Student: A tyrosine is the lone aromatic residue at this site on UPF0201 protein BRM9_1385, from Methanobacteriaceae.

The target sequence is: MNCKVVARATVNPTEDLDKIIETLSNVFNYADIVIGENSVTVTGDTSCLVPFKEFLEKRKIRETARKMIIKGWSEESKVITLKLSKQAAFAGMVNLVEDDLSPLGEIEVQISTENVEKFASWLCGQDKK

The 64-residue minibinder starts as: GAKLYTLRVRDKKGTVYTAEIIELPDEAIVFLYDENGKKRPQRYRASPALLQRLMRKLFEELPQ

Predicted complex (target, then binder):
Amino acid sequence: MNCKVVARATVNPTEDLDKIIETLSNVFNYADIVIGENSVTVTGDTSCLVPFKEFLEKRKIRETARKMIIKGWSEESKVITLKLSKQAAFAGMVNLVEDDLSPLGEIEVQISTENVEKFASWLCGQDKK
Amino acid sequence: GAKLYTLRVRDKKGTVYTAEIIELPDEAIVFLYDENGKKRPQRYRASPALLQRLMRKLFEELPQ
Repeated sequence: MNCKVVARATVNPTEDLDKIIETLSNVFNYADIVIGENSVTVTGDTSCLVPFKEFLEKRKIRETARKMIIKGWSEESKVITLKLSKQAAFAGMVNLVEDDLSPLGEIEVQISTENVEKFASWLCGQDKK
Repeated sequence: GAKLYTLRVRDKKGTVYTAEIIELPDEAIVFLYDENGKKRPQRYRASPALLQRLMRKLFEELPQ
């Protein structure tokens, strides 16, 4: 299973950059981090998602995550777009959000994969139906 | 023009690192090495000005 992960968190004027870095580090095992005034972006391969995958398993939210993956999939670009609550990620939690208007902003996650069904099964477990 | 230099730094938890800093015109790249000389796996990138501000906030610079 091979994929490329790019996750970007906004940095609002009231937020500290080190807190945003910690937020991304809680959820992603990234290899590269680009730090800007208004956003922080992390990049990695399949291993980047291991903390994310473990959270989904332990908190029993895998079916919700599967639905969000399918909803966010673009066959044209071969990219899944997901959004996470920034506040939840700072607390070490994964909270998938459906719209762009979370209270303190969001983490946008783009996952490039050749096979969305195989990726979803790896991340969220096998579909029992 | 790349500038390459190192700093010894201590974080707020007291952990000492060697920061290897590569400065390019629009970007600084940083790798951290632990006290045993082991390179940490993450590559950090920021503008030079932003990196300077962040390093001052997070680290105490130590004598070489």

How do they meet?

Tutor: Binder Gln42 rests against that tyrosine, target Tyr30. The binder strand from Arg43 to Ala46 pairs with the target strand from Ala31 to Ile35, while a binder helix reaches target Leu17, Asp18, Ile35 and Glu37. All structures and outcomes here are computed, without experimental confirmation.

Student: Do the binder substitutions P25E, V30A and L54T strengthen or weaken the complex?

Tutor: They are predicted to weaken it. Thr54 still touches target Leu17 and Ile35, and positions 25 and 30 have no lasting contacts. Elsewhere, binder Lys12 gains a salt bridge to target Asp18, but Gln42 loses its hydrogen bond, Arg45 its salt bridge and Leu50 some packing.

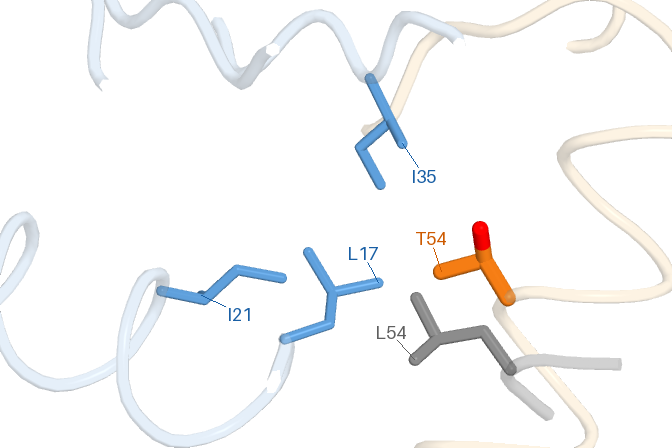
L54T is shown with the old side chain gray, the new one orange, and target Leu17, Ile21 and Ile35 blue. Here and below, any dashes link polar atoms that lie close in one sampled model; the text goes by what most predictions agree on, which may be fewer bonds.

Student: Do Q42S, R43K and K57N reduce affinity?

Tutor: Yes, sharply, in the prediction, and the mutant has no reliable placement. Asparagine cannot reproduce Lys57's salt bridges to target Asp16 and Asp18, which may contribute.

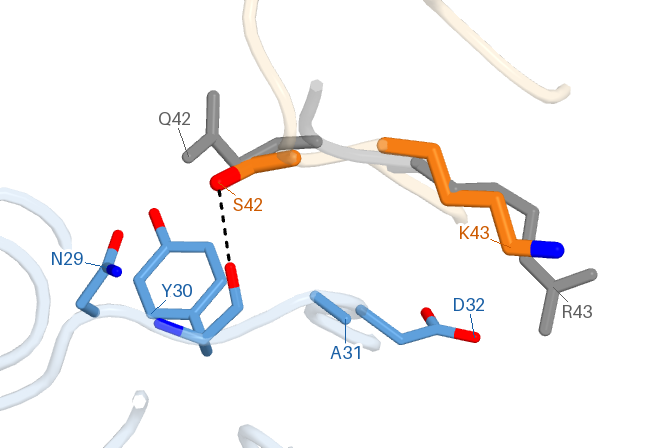
R43K and Q42S appear beside target Tyr30, Ala31 and Asp32.

Student: True or false: the P25E, I29V, Q42P mutant and its parent bind about equally?

Tutor: False; it is predicted to bind far better and becomes the parent. Pro42 gives up glutamine's hydrogen bond to the target Tyr30 backbone but lies against both Tyr30 and Ile33. The binder helix gains packing against target Asp18 and Ile21, although Arg45 and Lys57 lose salt bridges. Proline may stiffen the loop entering the strand, but the other substitutions, both outside the interface, could share the credit.

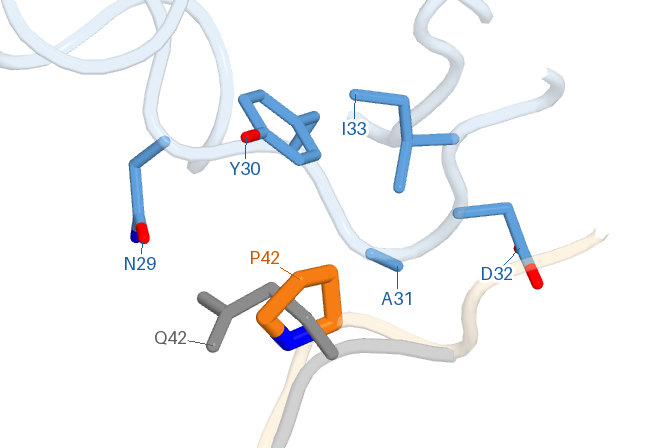
Q42P is shown with target Tyr30, Asp32 and Ile33.

Student: Should P42Y, R43N and L50M keep, gain or lose binding?

Tutor: A heavy loss is expected, with no dependable arrangement of the chains. Removing Pro42's rigidity and Arg43's charge beside target Asp32 could both hurt.

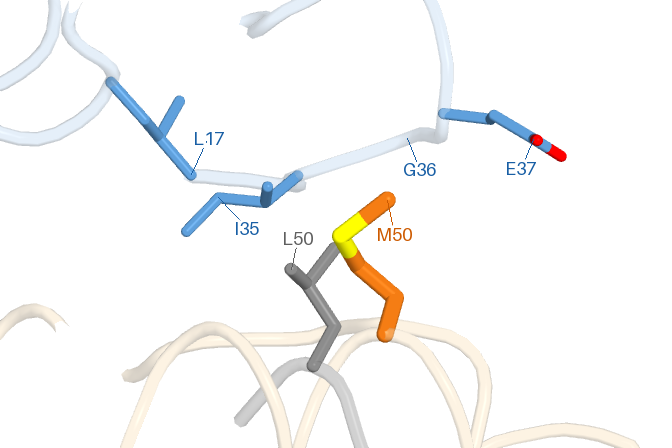
L50M appears with target Leu17, Ile35, Gly36 and Glu37.

Student: Would R45E, L50A and K57D make a stronger or weaker binder?

Tutor: Much weaker, by prediction, and its position is uncertain. Alanine probably cannot span Leu50's patch around target Leu17 and Ile35, while Asp57 may repel target Asp18.

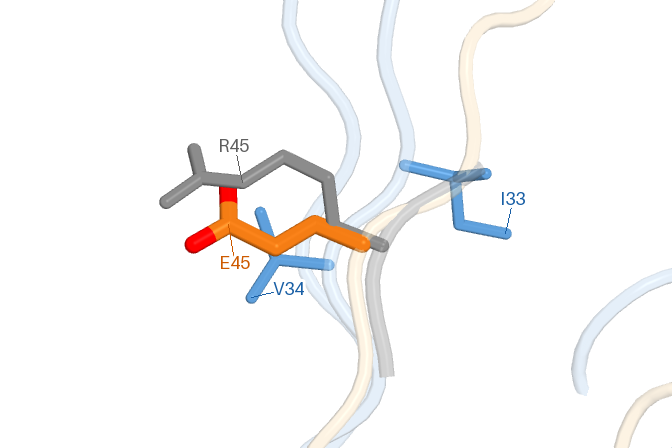
R45E is drawn beside target Ile33 and Val34.

Student: Do R43E, L50R and K57H strengthen or weaken the complex?

Tutor: They greatly weaken the modelled complex, leaving its geometry unresolved. In the parent's arrangement, Glu43 would face a like charge in target Asp32, and Arg50 would bring charge onto a largely nonpolar patch.

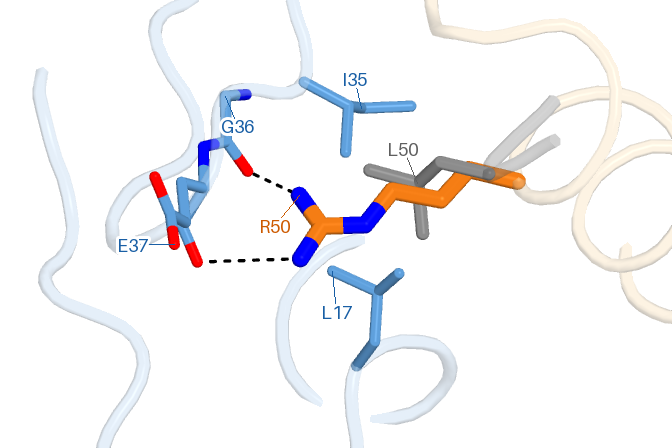
L50R is shown with target Leu17, Ile35, Gly36 and Glu37.

Student: Do T15N, S47E and L54T reduce affinity?

Tutor: No, they raise predicted affinity, and this mutant becomes the parent. Leu54 touches target Leu17, Asp18, Ile21 and Ile35, whereas Thr54 keeps only Ile35. Neither Asn15 nor Glu47 holds a contact, so the interface does not explain the gain.

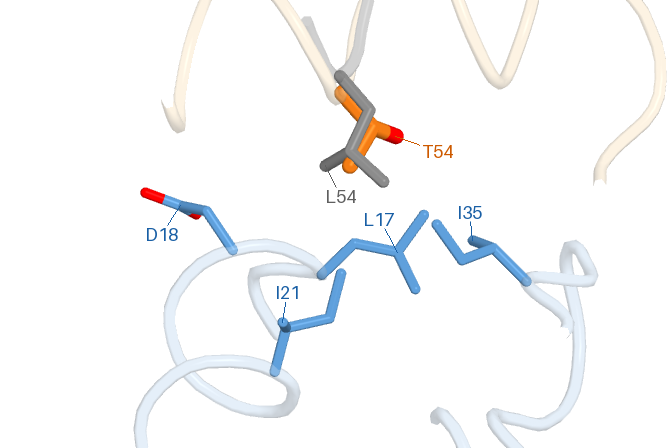
L54T appears with target Leu17, Asp18, Ile21 and Ile35.

Student: True or false: R43Y, L50A and K57D leave binding about the same?

Tutor: False; computed binding is far worse, and no clear docking emerges. Plausibly, the binder misses its positive charges near target Asp32 and Asp18, along with leucine's bulk against target Ile35.

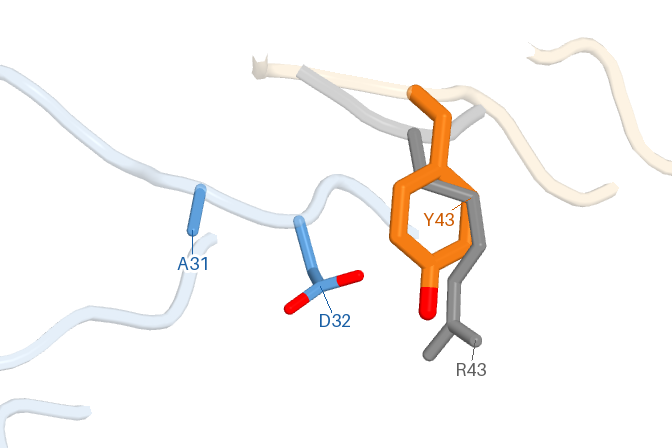
R43Y is overlaid on the parent's pose beside target Ala31 and Asp32.

Student: Is the P42S, R45E, A46E mutant expected to keep, gain or lose binding?

Tutor: It is expected to lose a great deal, and cannot be placed reliably. Serine may loosen the loop beside target Tyr30, and Glu46 would put a charge where alanine meets hydrophobic target Ile35.

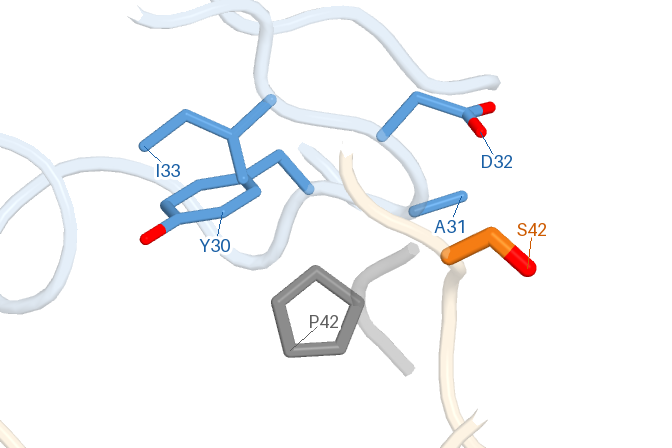
P42S is overlaid on the parent's pose near target Tyr30, Asp32 and Ile33.

Student: With A46K, T54I and K57M, is the binder stronger or weaker?

Tutor: Far weaker in the prediction, with no settled orientation. Lysine may not fit Ala46's place against target Ile35, and Met57 removes a positive charge beside target Asp18.

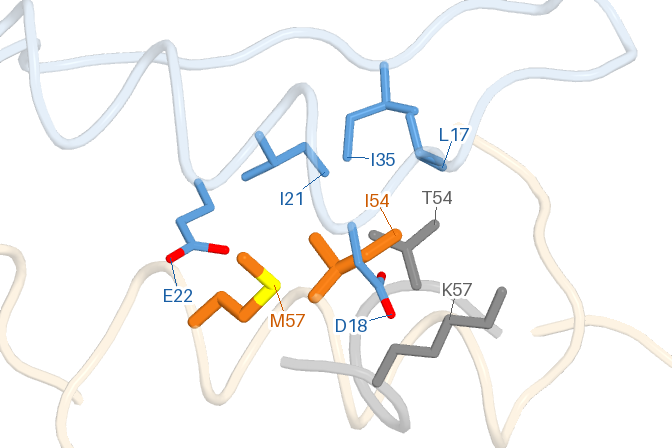
T54I and K57M appear with target Leu17, Asp18, Ile21 and Ile35.

Student: Do L4V, L24E and V30A strengthen or weaken the complex?

Tutor: They strengthen the predicted complex and carry forward into the new parent. None of these positions steadily touches the target before or after, so contacts offer no explanation. V30A, like L54T, also occurs in the weaker first mutant: a group's outcome is no verdict on each member.

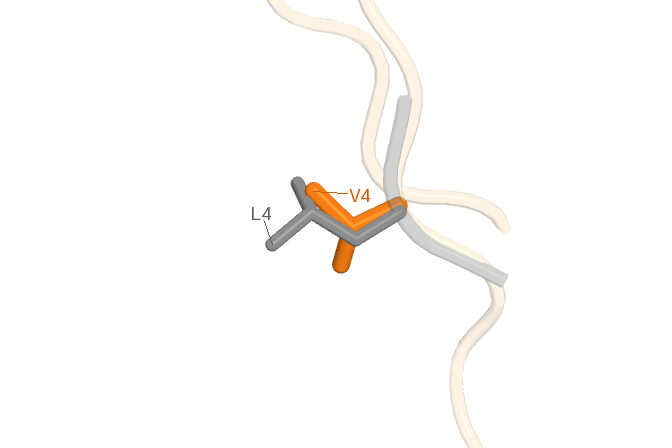
L4V is shown with no target residue near enough to draw.

Student: Do P41V, R43Y and A46L reduce affinity?

Tutor: Yes, modelled affinity falls steeply, and the binding geometry is uncertain. Pro41 only grazes target Tyr30 and Ala31. Likelier causes are losing Arg43's salt bridge and crowding target Ile35 with Leu46.

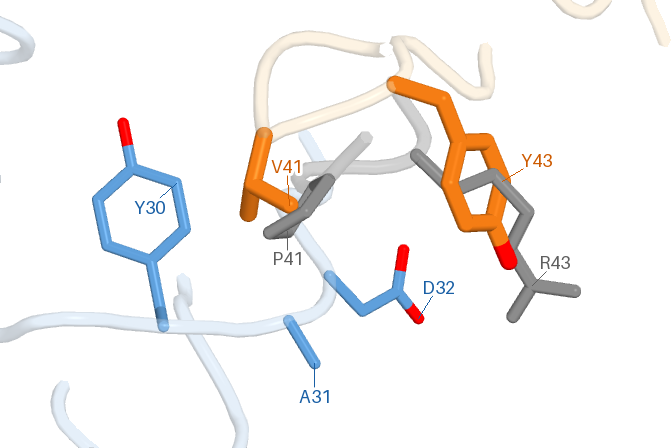
R43Y and P41V appear beside target Tyr30, Ala31 and Asp32.

Student: True or false: the R43K, T54L, K57N mutant roughly matches the parent?

Tutor: False; it is predicted to bind far worse. Lys43 keeps the backbone hydrogen bonds and the salt bridge to target Asp32, and Leu54 adds contact with target Ile21. However, Asn57 merely brushes target Asp18, binder Leu58 leaves it, and binder Leu50 loses target Gly36 and Glu37. A poorly seated helix may be responsible.

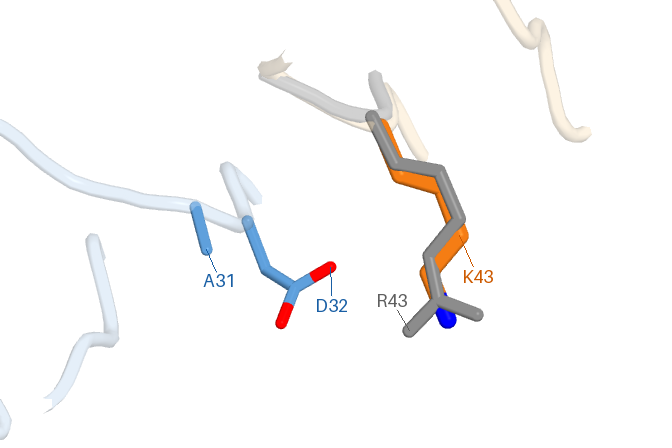
R43K is drawn with target Ala31 and Asp32.

Student: Should R45Y, A46T and L50M keep, gain or lose binding?

Tutor: A large loss is predicted, without a trustworthy placement. All three parent residues meet target Ile35, so reshaping them together may spoil the fit around it.

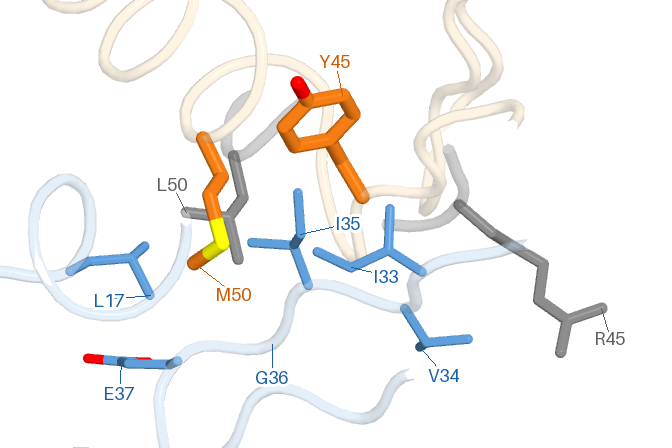
L50M and R45Y appear with target Leu17, Val34, Ile35 and Glu37.

Student: Would R43K, A46V and L58V give a stronger or weaker binder?

Tutor: Much weaker, as modelled, and its docking is unclear. Valine might be too bulky at position 46, against target Ile35, yet too short to replace Leu58 against target Asp18 and Ile21.

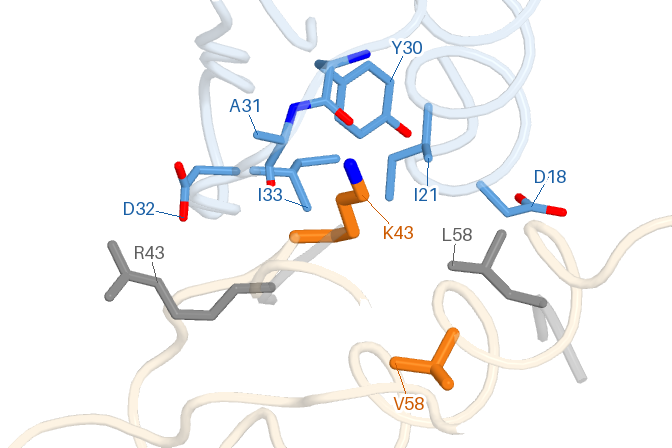
R43K and L58V are overlaid on the parent's pose near target Asp18, Ile21 and Asp32.

Student: Do Y44L, R45V and L50M strengthen or weaken the complex?

Tutor: They weaken it in the prediction. Leu44 and Val45 preserve packing against target Ile33 and Val34, and the strands stay paired. Met50 keeps only target Ile35 from leucine's broad patch, and binder Leu58 loses target Asp18, suggesting that the cost lies in the helix.

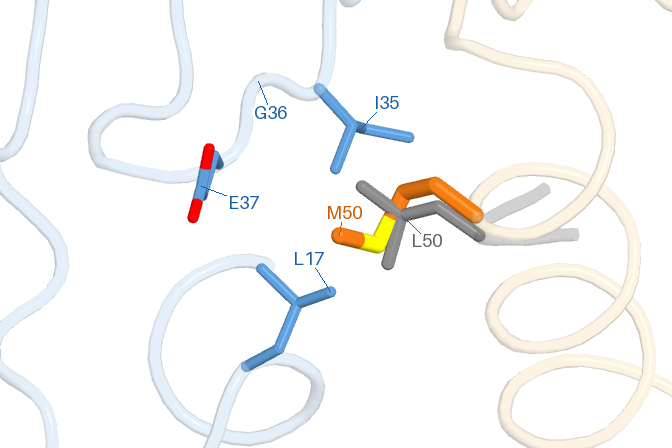
L50M is drawn beside target Leu17, Ile35, Gly36 and Glu37.

Student: Do P42Y, R45V and K57N reduce affinity?

Tutor: Yes, predicted affinity drops greatly, with no well-defined complex. Val45 permits strand pairing in the previous mutant, so suspicion falls more on losing Pro42 against target Tyr30 and Lys57 against target Asp18.

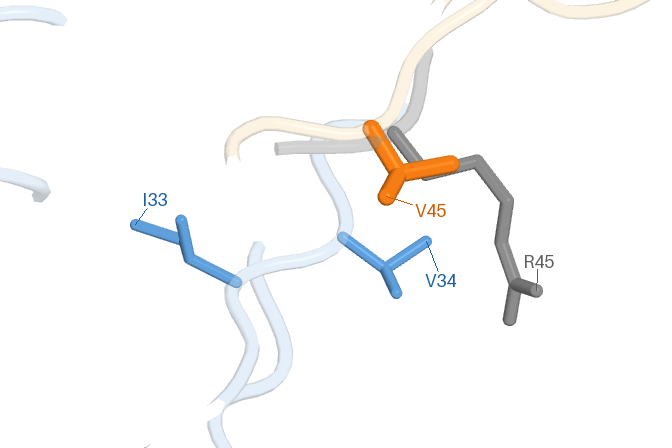
R45V appears beside target Ile33 and Val34.

Student: True or false: R43W, Y44M and L50Y leave binding about equal?

Tutor: False; expected binding is far worse, and the binder's position is doubtful. Tryptophan cannot form arginine's salt bridge to target Asp32, and a tyrosine ring may fit poorly in Leu50's place against target Leu17 and Ile35.

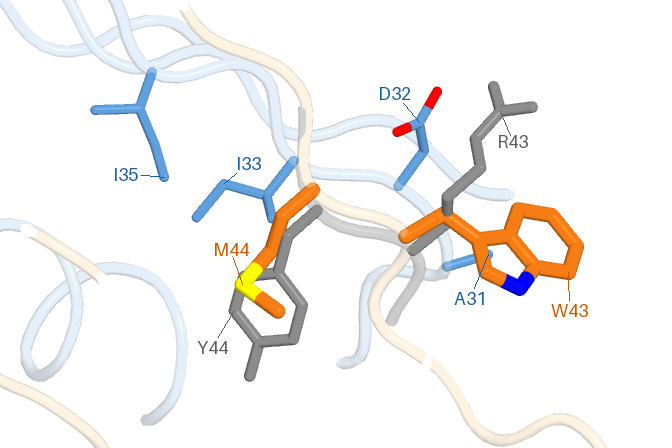
R43W and Y44M are shown with target Ala31, Asp32, Ile33 and Ile35.

Student: Should R43E, Y44F and R45A keep, gain or lose binding?

Tutor: The computed loss is large. The backbone hydrogen bonds survive, and Phe44 and Ala45 still touch target Ile33 and Val34. But Glu43 replaces the salt bridge with a like charge close to target Asp32, making repulsion a likely cause.

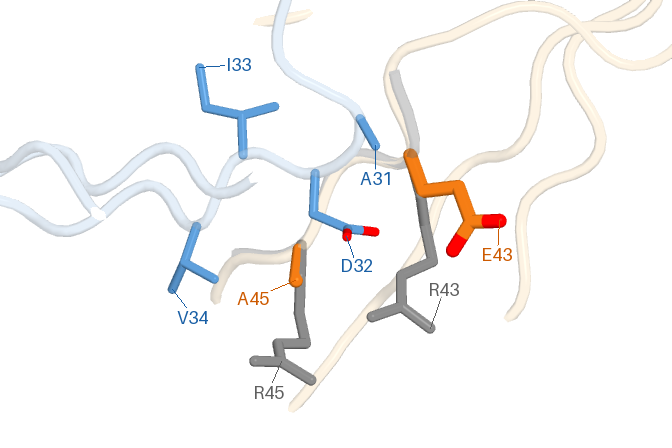
R43E and R45A appear with target Ala31, Asp32, Ile33 and Val34.

Student: Which design is best overall?

Tutor: The one carrying P25E, I29V and Q42P, then T15N, S47E and L54T, then L4V, L24E and V30A. It is predicted to bind far better than the start, with a confidently modelled interface.

Its sequence is: GAKVYTLRVRDKKGNVYTAEIIEEEDEAVAFLYDENGKKRPPRYRAEPALLQRTMRKLFEELPQ

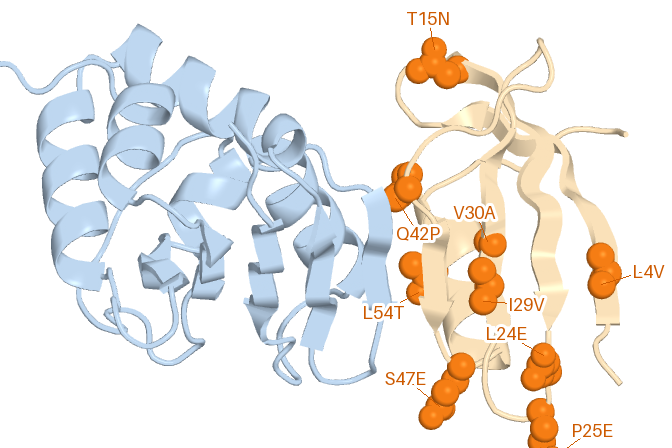
The final complex shows the target in pale blue, the binder in pale orange, and side chains differing from the start as orange spheres.

Student: What does this target want from a binder?

Tutor: The predictions favor a paired strand backed by a closely seated helix, although single-residue preferences are inferences because the substitutions come in groups.

On the strand, binder positions 43 and 45 make backbone hydrogen bonds to target Ala31, Ile33 and Ile35. The favored design has rigid Pro42 against target Tyr30, positive Arg43 at target Asp32, Tyr44 and Arg45 covering target Ile33 and Val34, and small Ala46 against target Ile35. Other side chains at 44 and 45 can keep the packing, though only in mutants predicted to be weaker.

On the helix, the predictions favor leucine at 50 and 58 for nonpolar contact around target Leu17, Ile35 and Ile21, with positive Arg53 and Lys57 beside target Glu37 and Asp18. Threonine suffices at 54. They disfavor mutants that remove or reverse the charge at 43 or 57, enlarge Ala46, or replace Pro42 or Leu50.